# Antibody replacements against a Cro/CI family regulator

The target is a bacterial transcriptional regulator of the Cro/CI family.

Target sequence: MPIAVKLGVMMAERNVKSKDLAAYIGITEANLSLLKQGKVKGVRFETLEKICEFLDCEPGDILRIDRRGSSEQTD

Starting Fv (heavy chain H: and light chain L:, each numbered sequentially; target residues take no prefix): VH: EVQLVESGGGLVKPGGSLKLSCAASGFTSNYGKMSWVRQTPEKRLEWVATISLITNRTYYPDSVKGRFTISRDNAKNSLYLQMSSLRSEDTAMYYCARLDFDPETGRPMTYWGQGTSVTVSS VL: EIVLTQSPALMAASPGEKVTITCSVSLSVSSEHFFWYQQKSETSPKPWIYGASILASGVPVRFSGSGSGTSYSLTISSMEAEDAATYYCQQAYFHLLTFGGGTKLEIK

Predicted starting complex, target first:
């Protein structure tokens, strides 16, 4: 996957619970989980802005180009 | 029952220094931000400093940058404002304010203390 | 730079009159981070309206807020003596806090 989603790492580093972030940005925890796993085709700019405000970060901290090949995803 | 209580205000000469404190209690989460906001004798409300409760990053308007420092002590649930190189235009009531997120709706909510008075005069 | 301009700066209203206070914003802002405060003499500003339109706990239903983008208002449907106060608008998106100049509302 060329786009790596670092939202889960960011949330863990800042001790942010999925329930609280999902409530703030106005999506279900299920949809937040899909976003954390990178199982989405896109994200609205408005959603990115809310995530960045809550986490005190930049969009580039959440979305990165993964140049090391396929991500190691295990669920 | 959320409570913010400021202290440390007083009279200080121009060029002097003063440290304000804010004791916070009753908050159930540490998401959001804490800020200092001042009200001038002309009753204008002015933002002075913000600290993120999540990252501890600090932010200032140009008018106080380099002279004021916001900090916090998590263990004591306390917020501080270290003021230096004080000027007469820094005379104001200083409020401790907190922006928090409603745990059910996620909406931003704000809380204010009672204020502490700072007078900068010869 | 974001500037909030309140209008009018000072007004008076008789009991029962409808009161409207406006706040213009120099750049479009998120209504979710737009607030109104009521301040009476010798007290701190009190949160009055959240998210441009949601009344804080204990605020009488005669108050309402509306607006989005660059234009916001606070309305009192029927003025009461206890509503005499100064009202401030505020935006607080990200780390930046900006306040209006205030509207002092007096009872006739």
């Amino acid at each position: 996957m060329p786009i790596a989603v670092k939202l889960g790492v960011m949330m863990a580093e800042r001790n942010v619970k999925s329930k609280d972030l999902a409530a703030y940005i106005g999506i279900t925890e299920a949809n937040l989980s899909l976003l954390k796993q990178g199982k989405v085709k896109g994200v609205r700019f408005e959603t990115l802005e809310k995530i960045c405000e809550f986490l005190d970060c930049e969009p580039g901290d959440i979305l990165r180009i993964d140049r090391r090949g396929s991500s190691e995803q295990t669920d | 029952e959320v409570q913010l209580v400021e202290s440390g205000g007083g009279l200080v000469k121009p060029g002097g220094s003063l440290k304000l404190s804010c004791a916070a209690s009753g908050f159930t989460s540490n998401y959001g931000k804490m800020s200092w906001v001042r009200q001038t004798p002309e009753k204008r409300l002015e933002w002075v400093a913000t600290i993120s409760l999540i990252t501890n990053r600090t932010y200032y308007p140009d008018s106080v940058k380099g002279r004021f420092t916001i900090s916090r002590d998590n263990a004591k649930n306390s917020l501080y404002l270290q003021m230096s190189s004080l000027r007469s235009e820094d005379t104001a009531m200083y409020y401790c304010a907190r922006l928090d997120f409603d745990p059910e709706t996620g909406r931003p909510m704000t809380y204010w203390g009672q204020g502490t008075s700072v007078t900068v005069s010869s | 730079e974001i500037v909030l301009t309140q209008s009018p700066a000072l007004m008076a209203a008789s009991p029962g009159e409808k009161v409207t206070i406006t706040c213009s914003v120099s750049l479009s802002v998120s209504s979710e981070h737009f607030f109104w405060y009521q301040q009476k003499s010798e007290t701190s500003p009190k949160p009055w309206i959240y998210g441009a339109s949601i009344l804080a706990s204990g605020v009488p239903v005669r108050f309402s807020g509306s607006g989005s983008g660059t234009s916001y208002s606070l309305t009192i449907s029927s003025m009461e003596a206890e509503d005499a106060a100064t009202y401030y608008c505020q935006q607080a998106y990200f780390h930046l806090l900006t306040f209006g100049g205030g509207t002092k509302l007096e009872i006739k």

All structures and binding effects here are computational predictions, not experimental measurements.

## 1. H:T55->S and H:P108->N

With H:T55->S in CDR-H2 and H:P108->N in CDR-H3, the modelled interaction got stronger. Serine kept threonine's hydroxyl, its hydrogen bond to D56 and its contacts with R14 and D56. Proline had rested against Y24, which asparagine only grazed. Elsewhere, H:F101 gained contact with A23, H:P103 with D20, and L:Y93 with E49. Removing the rigid proline may have let CDR-H3 settle differently, but neither replacement could be credited alone. Both were carried forward in the running best.

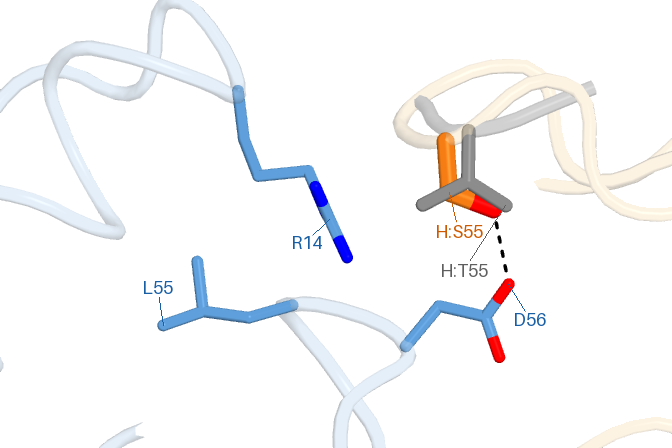
Close-up of H:T55->S with R14, L55 and D56, showing the old side chain in gray, the new one in orange and target residues in blue. Throughout, dashed lines are the polar contacts of just the one model drawn; the description keeps to bonds found in a majority of the models.

## 2. H:I54->L

The CDR-H2 replacement H:I54->L scored far below the running best in the prediction. Isoleucine had nestled against R14, F54 and L55. Leucine is equally hydrophobic and differs only in where it branches, yet the complex could not be modelled with confidence, leaving no reliable contacts to explain the drop. Isoleucine stayed.

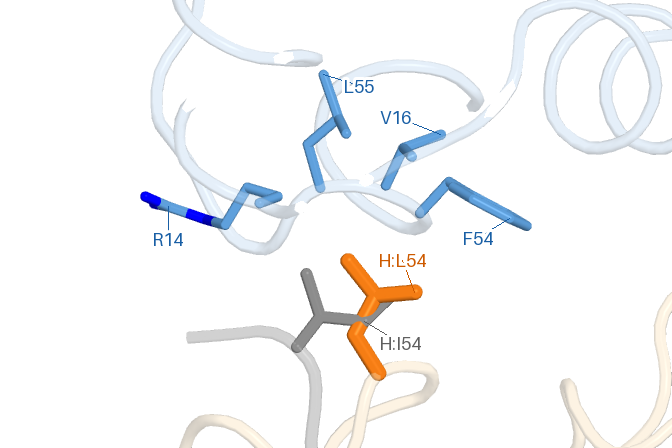
Close-up of H:I54->L with target residues R14, V16, F54 and L55.

## 3. H:Y31->K

H:Y31->K, in CDR-H1, was predicted to be strongly deleterious. The tyrosine had lain against V16, D20 and F54 while hydrogen bonding to D20 and the backbone of K17. Lysine made only a hydrogen bond to the N15 backbone. A flexible, charged chain was probably a poor substitute for a ring that covered nonpolar surface and positioned a hydroxyl. The replacement was dropped.

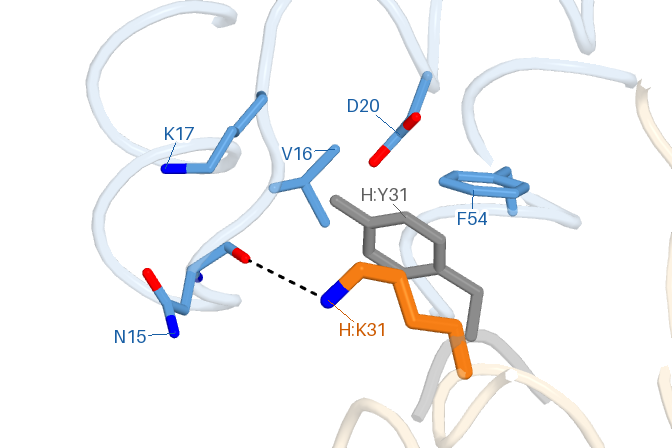
Close-up of H:Y31->K with target residues N15, V16, K17, D20 and F54.

## 4. L:F94->E

After L:F94->E in CDR-L3, the modelled interface deteriorated sharply. Phenylalanine had leaned on the helical residues E49 and E53, with its backbone hydrogen bonded to E53. Glutamate held no lasting contact, plausibly because this acidic patch repelled it. The salt bridge from H:K33 to E53 also disappeared, as did the contact of H:S55 with R14. The running best was unchanged.

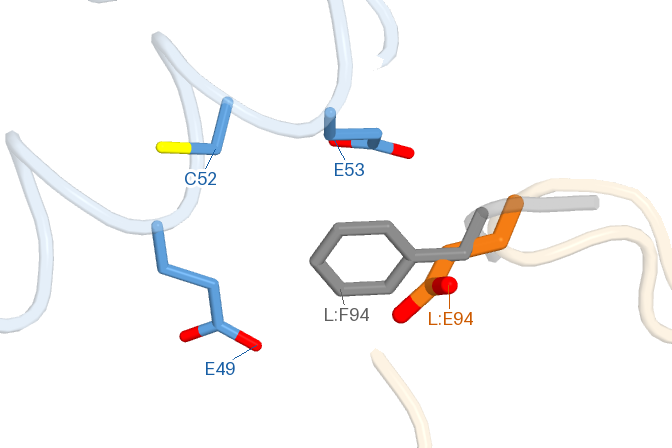
Close-up of L:F94->E with target residues E49, C52 and E53.

## 5. H:S52->H

The design with H:S52->H in CDR-H2 came out ahead in the prediction. Serine had scarcely reached D56. Histidine sat against it and hydrogen bonded to the backbone of E53 and F54, although H:S55 lost contact with R14. The imidazole ring seemed to have the reach and polarity to engage the main chain where the helix gives way to a loop. This design became the running best.

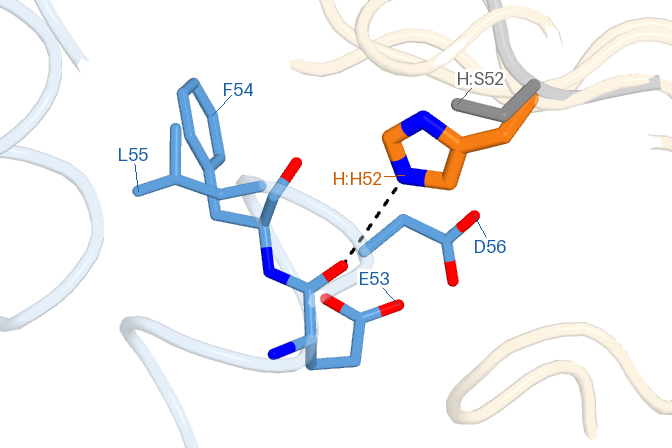
Close-up of H:S52->H with target residues E53, F54, L55 and D56.

## 6. L:H33->K

L:H33->K, in CDR-L1, was predicted to be neutral. Lysine preserved histidine's hydrogen bond and close contact with Y24 and added a salt bridge to E53. However, H:K33 lost its own bridge to E53, and L:Y93 lost contact with that residue. The glutamate had apparently just changed partners, and histidine was retained.

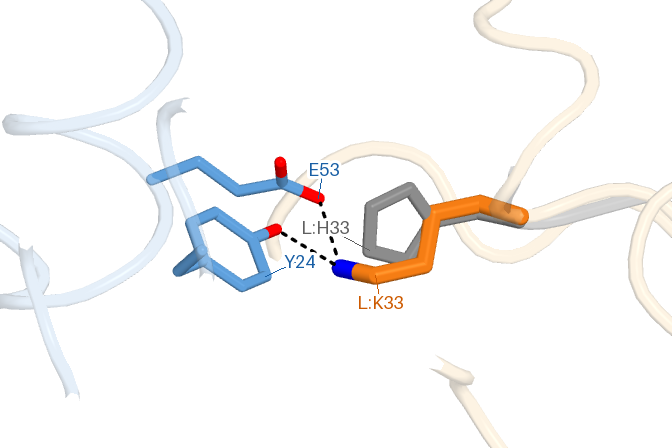
Close-up of L:H33->K with target residues Y24 and E53.

## 7. L:F94->R

With L:F94->R, the modelled interaction was about as strong as before. Arginine kept contact with E53 but gave up phenylalanine's contact with E49 and backbone hydrogen bond to E53. It instead formed a salt bridge with D56 and hydrogen bonds to the backbone of C52 and C57. Meanwhile, H:K33 lost its salt bridge and H:H52 its backbone hydrogen bonds. A positive charge evidently suited this acidic area better than glutamate had, but gains and losses seemed to cancel. Phenylalanine stayed.

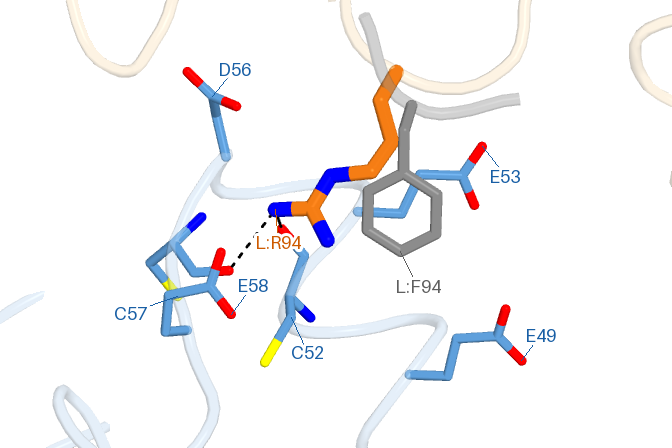
Close-up of L:F94->R with target residues E49, C52, E53, D56, C57 and E58.

## 8. H:I54->L

H:I54->L was tried again, now alongside H:H52, and the modelled interface improved. Isoleucine and leucine both touched R14, V16, F54 and L55, so the contacts did not explain the gain. The only sequence difference from design 2 was the nearby histidine, which may have positioned the loop to suit leucine's shape, though the uncertain model of design 2 made this tentative. Leucine joined the running best.

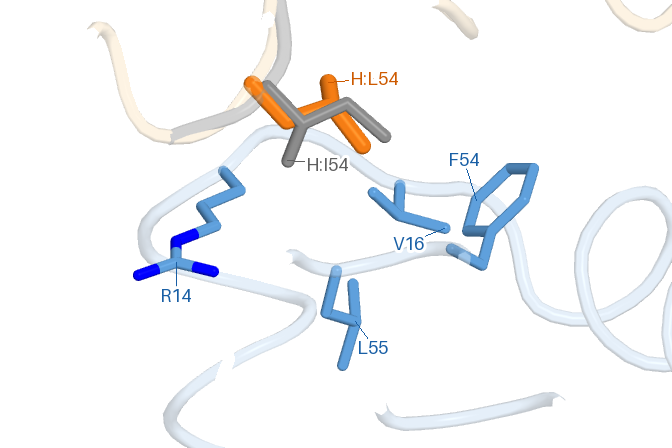
Close-up of H:I54->L with target residues R14, V16, F54 and L55.

## 9. H:Y31->R and H:E104->G

Combining H:Y31->R with H:E104->G in CDR-H3 made the modelled interaction much weaker. Arginine touched D20 and F54 and formed a salt bridge with D20, but lacked tyrosine's links to V16 and K17. H:E104 had only brushed K19, and glycine made no stable contact. L:E32 gained a salt bridge to K50, while H:L54 parted from L55, H:F101 from F54, and H:P103 from D20. Losing tyrosine seemed the likelier cause, although this pair could not establish that. Neither replacement was kept.

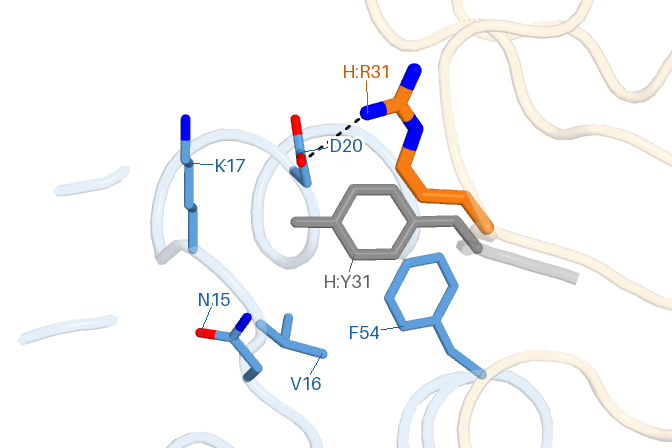
Close-up of H:Y31->R with target residues N15, V16, K17, D20 and F54.

## 10. H:Y31->I

In the prediction, H:Y31->I scored below the running best. Isoleucine still met D20 and F54, but missed V16 and had no hydroxyl to take over the hydrogen bonds. The neighboring contacts lost in design 9 were lost again, despite gains between H:S55 and R14 and between L:E32 and K50. Hydrophobicity alone appeared insufficient, and tyrosine stayed.

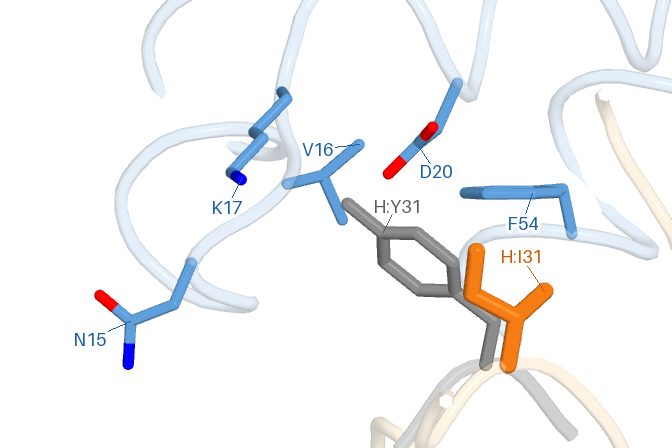
Close-up of H:Y31->I with target residues N15, V16, K17, D20 and F54.

## 11. H:Y31->T

The replacement H:Y31->T came out behind in the prediction. Threonine touched only F54, its hydroxyl presumably too close to the main chain to reach K17 or D20. H:F101 lost F54 and H:P103 lost D20, while the salt bridge between L:E32 and K50 appeared again. The design was set aside.

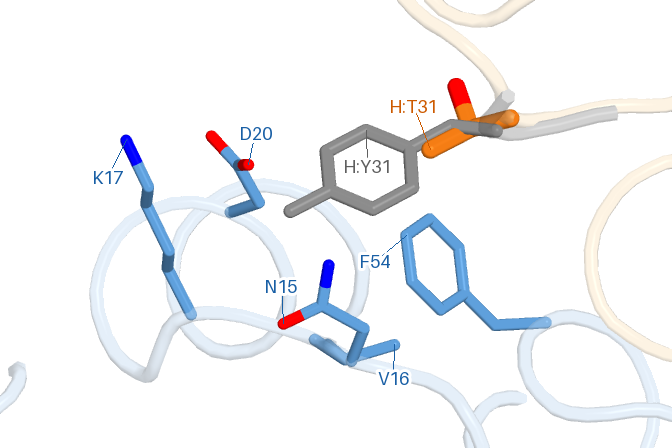
Close-up of H:Y31->T with target residues N15, V16, K17, D20 and F54.

## 12. H:S55->Y and H:Y59->N

When H:S55->Y and H:Y59->N were made together in CDR-H2, the modelled interface deteriorated greatly. Both original residues had touched D56 and hydrogen bonded to it. The new tyrosine lay against R14 instead, and the shorter asparagine had no persistent partner. H:R57 gained a salt bridge to D56 and L:E32 one to K50, but H:L54 lost F54 and L55, and L:Y93 lost its close contact with E49. Disrupting the hydroxyls around D56 and the adjacent hydrophobic contacts probably outweighed the new charge pairs. The two replacements could not be judged separately, and both were dropped.

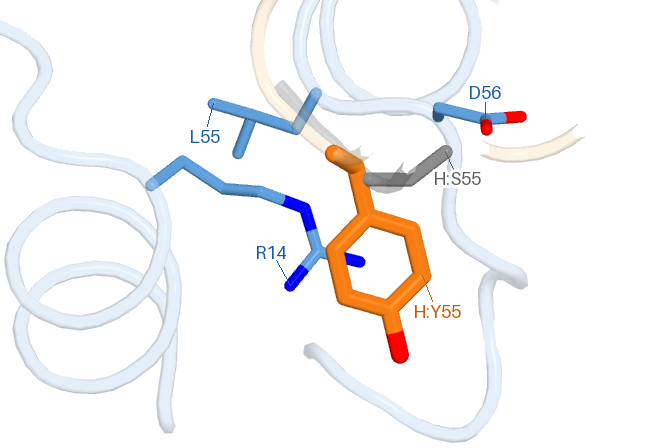
Close-up of H:S55->Y with target residues R14, L55 and D56.

## 13. H:Y31->T and L:Y93->N

H:Y31->T paired with L:Y93->N in CDR-L3 was predicted to be highly deleterious. Threonine again reached only F54, and nearby heavy-chain contacts with D20, F54 and L55 were lost. L:Y93 had lain along E49 and E53 and hydrogen bonded to E49, whereas asparagine hardly met either. Gains elsewhere, including a hydrogen bond from L:H33 to E53, did not compensate. The drop exceeded that of H:Y31->T alone, suggesting that the light-chain tyrosine mattered too. Both tyrosines were retained.

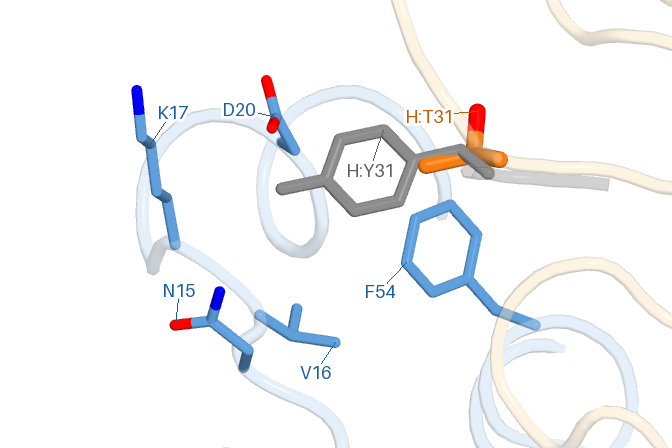
Close-up of H:Y31->T with target residues N15, V16, K17, D20 and F54.

## 14. H:Y31->R

On its own, H:Y31->R left the modelled interaction far weaker. Arginine again touched F54 and formed a salt bridge with D20, but missed V16 and the K17 backbone. H:S55 gained R14 and L:E32 gained K50, while H:L54, H:P103 and L:Y93 each lost contact at L55, D20 and E49, respectively. A large drop therefore did not require the glycine of design 9. Both positive residues had fared worse here than isoleucine or threonine, perhaps because R14, K17 and K19 made the surroundings unwelcoming to another cation. The running best stood.

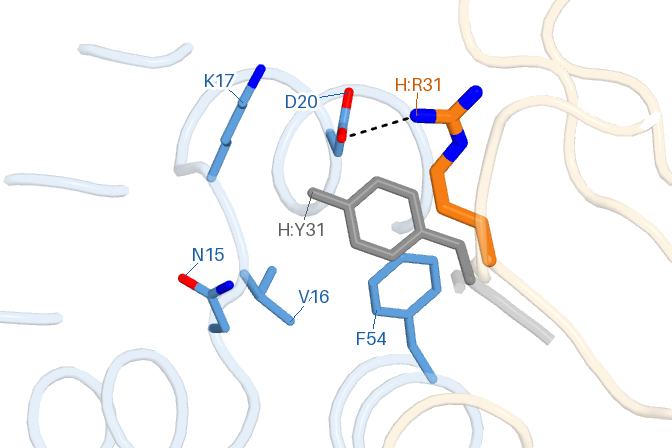
Close-up of H:Y31->R with target residues N15, V16, K17, D20 and F54.

## 15. L:H33->R

The design with L:H33->R scored level with the running best in the prediction. Arginine kept the hydrogen bond to Y24 but shifted its bulk toward E53, forming a salt bridge there. L:E32 also paired with K50, while L:Y93 lost close contact with E49 and E53, and H:L54 with L55. As with lysine, the added charge pair seemed to displace existing interactions, so histidine stayed.

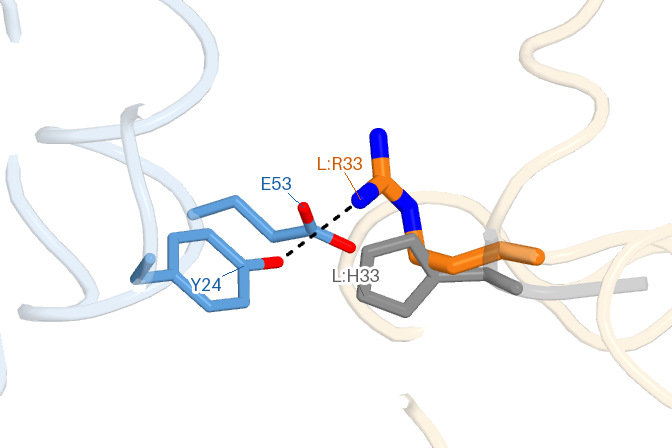
Close-up of L:H33->R with target residues Y24 and E53.

## 16. H:E104->Q

H:E104->Q left the modelled interaction essentially unchanged. Glutamate had made only a glancing contact with K19, and glutamine had no consistent partner. The negative charge at this edge of the interface apparently contributed little. The replacement was not adopted.

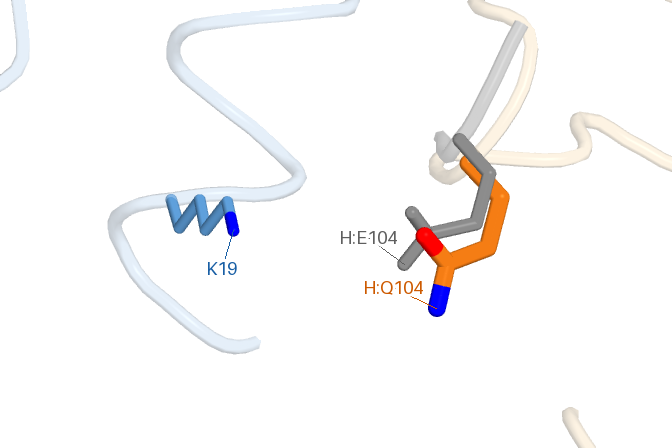
Close-up of H:E104->Q with target residue K19.

## 17. H:H52->Y

With H:H52->Y, the design came out far behind in the prediction. Histidine had hydrogen bonded to the F54 backbone and fitted against L55 and D56, whereas tyrosine touched only D56. H:L54 also lost L55, and L:Y93 lost close contact with E49 and E53. The longer ring was probably too large for a space that serine had underfilled. Histidine was kept.

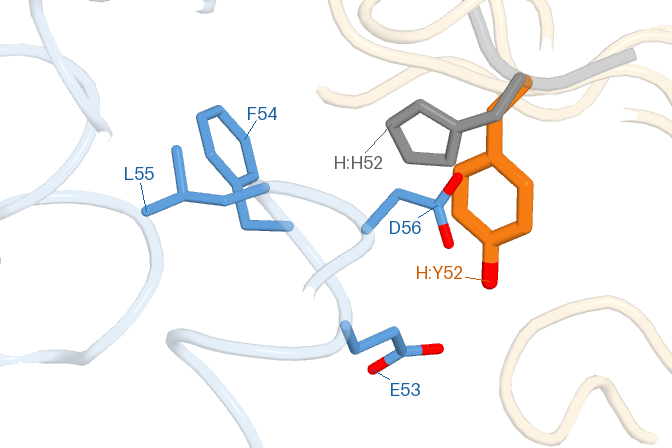
Close-up of H:H52->Y with target residues E53, F54, L55 and D56.

## The overall best design

Design 8 was the overall best, carrying H:S52->H, H:I54->L, H:T55->S and H:P108->N. It scored far above the starting design in the prediction, and its interface was modelled with confidence.

Final sequence: VH: EVQLVESGGGLVKPGGSLKLSCAASGFTSNYGKMSWVRQTPEKRLEWVATIHLLSNRTYYPDSVKGRFTISRDNAKNSLYLQMSSLRSEDTAMYYCARLDFDPETGRNMTYWGQGTSVTVSS VL: EIVLTQSPALMAASPGEKVTITCSVSLSVSSEHFFWYQQKSETSPKPWIYGASILASGVPVRFSGSGSGTSYSLTISSMEAEDAATYYCQQAYFHLLTFGGGTKLEIK

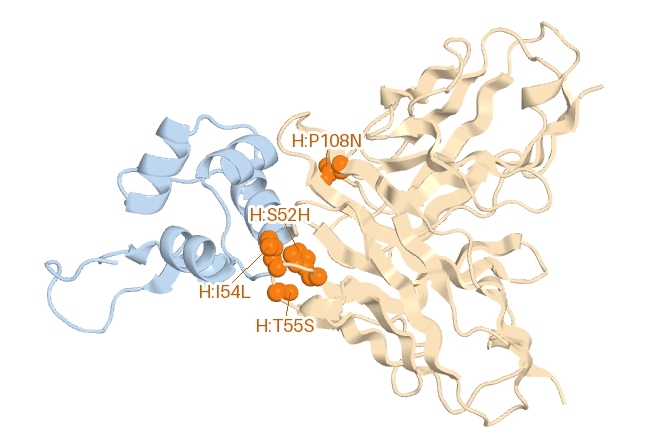
The whole final complex, with the target in pale blue, the binder in pale orange and side chains that differ from the start as orange spheres.

## What this target wants from a binder

The predictions favored covering the surface around F54 with aromatic and hydrophobic side chains. H:Y31 was preferred to every alternative tried, apparently because its ring covered V16 and F54 while it hydrogen bonded to D20 and the K17 backbone. Leucine at H:54 filled the patch of R14, V16, F54 and L55, but was favored only with histidine at H:52. H:F101 extended the coverage to A23 and Y24, though it was never varied.

Around D56, the favored arrangement was a compact polar ring at H:52, bonded to the target backbone, with hydroxyls from H:S55 and H:Y59. Along E49 and E53, it was the aromatic pair L:Y93 and L:F94, with H:K33 supplying a salt bridge. Arginine was tolerated at L:94, lysine or arginine at L:33, and glutamine at H:104, all without predicted gain.

The predictions argued against positive or small residues at H:31, tyrosine at H:52, an acidic residue at L:94, and removing the D56-binding hydroxyls together. They gave no reward for new salt bridges that came at the expense of existing packing and hydrogen bonds.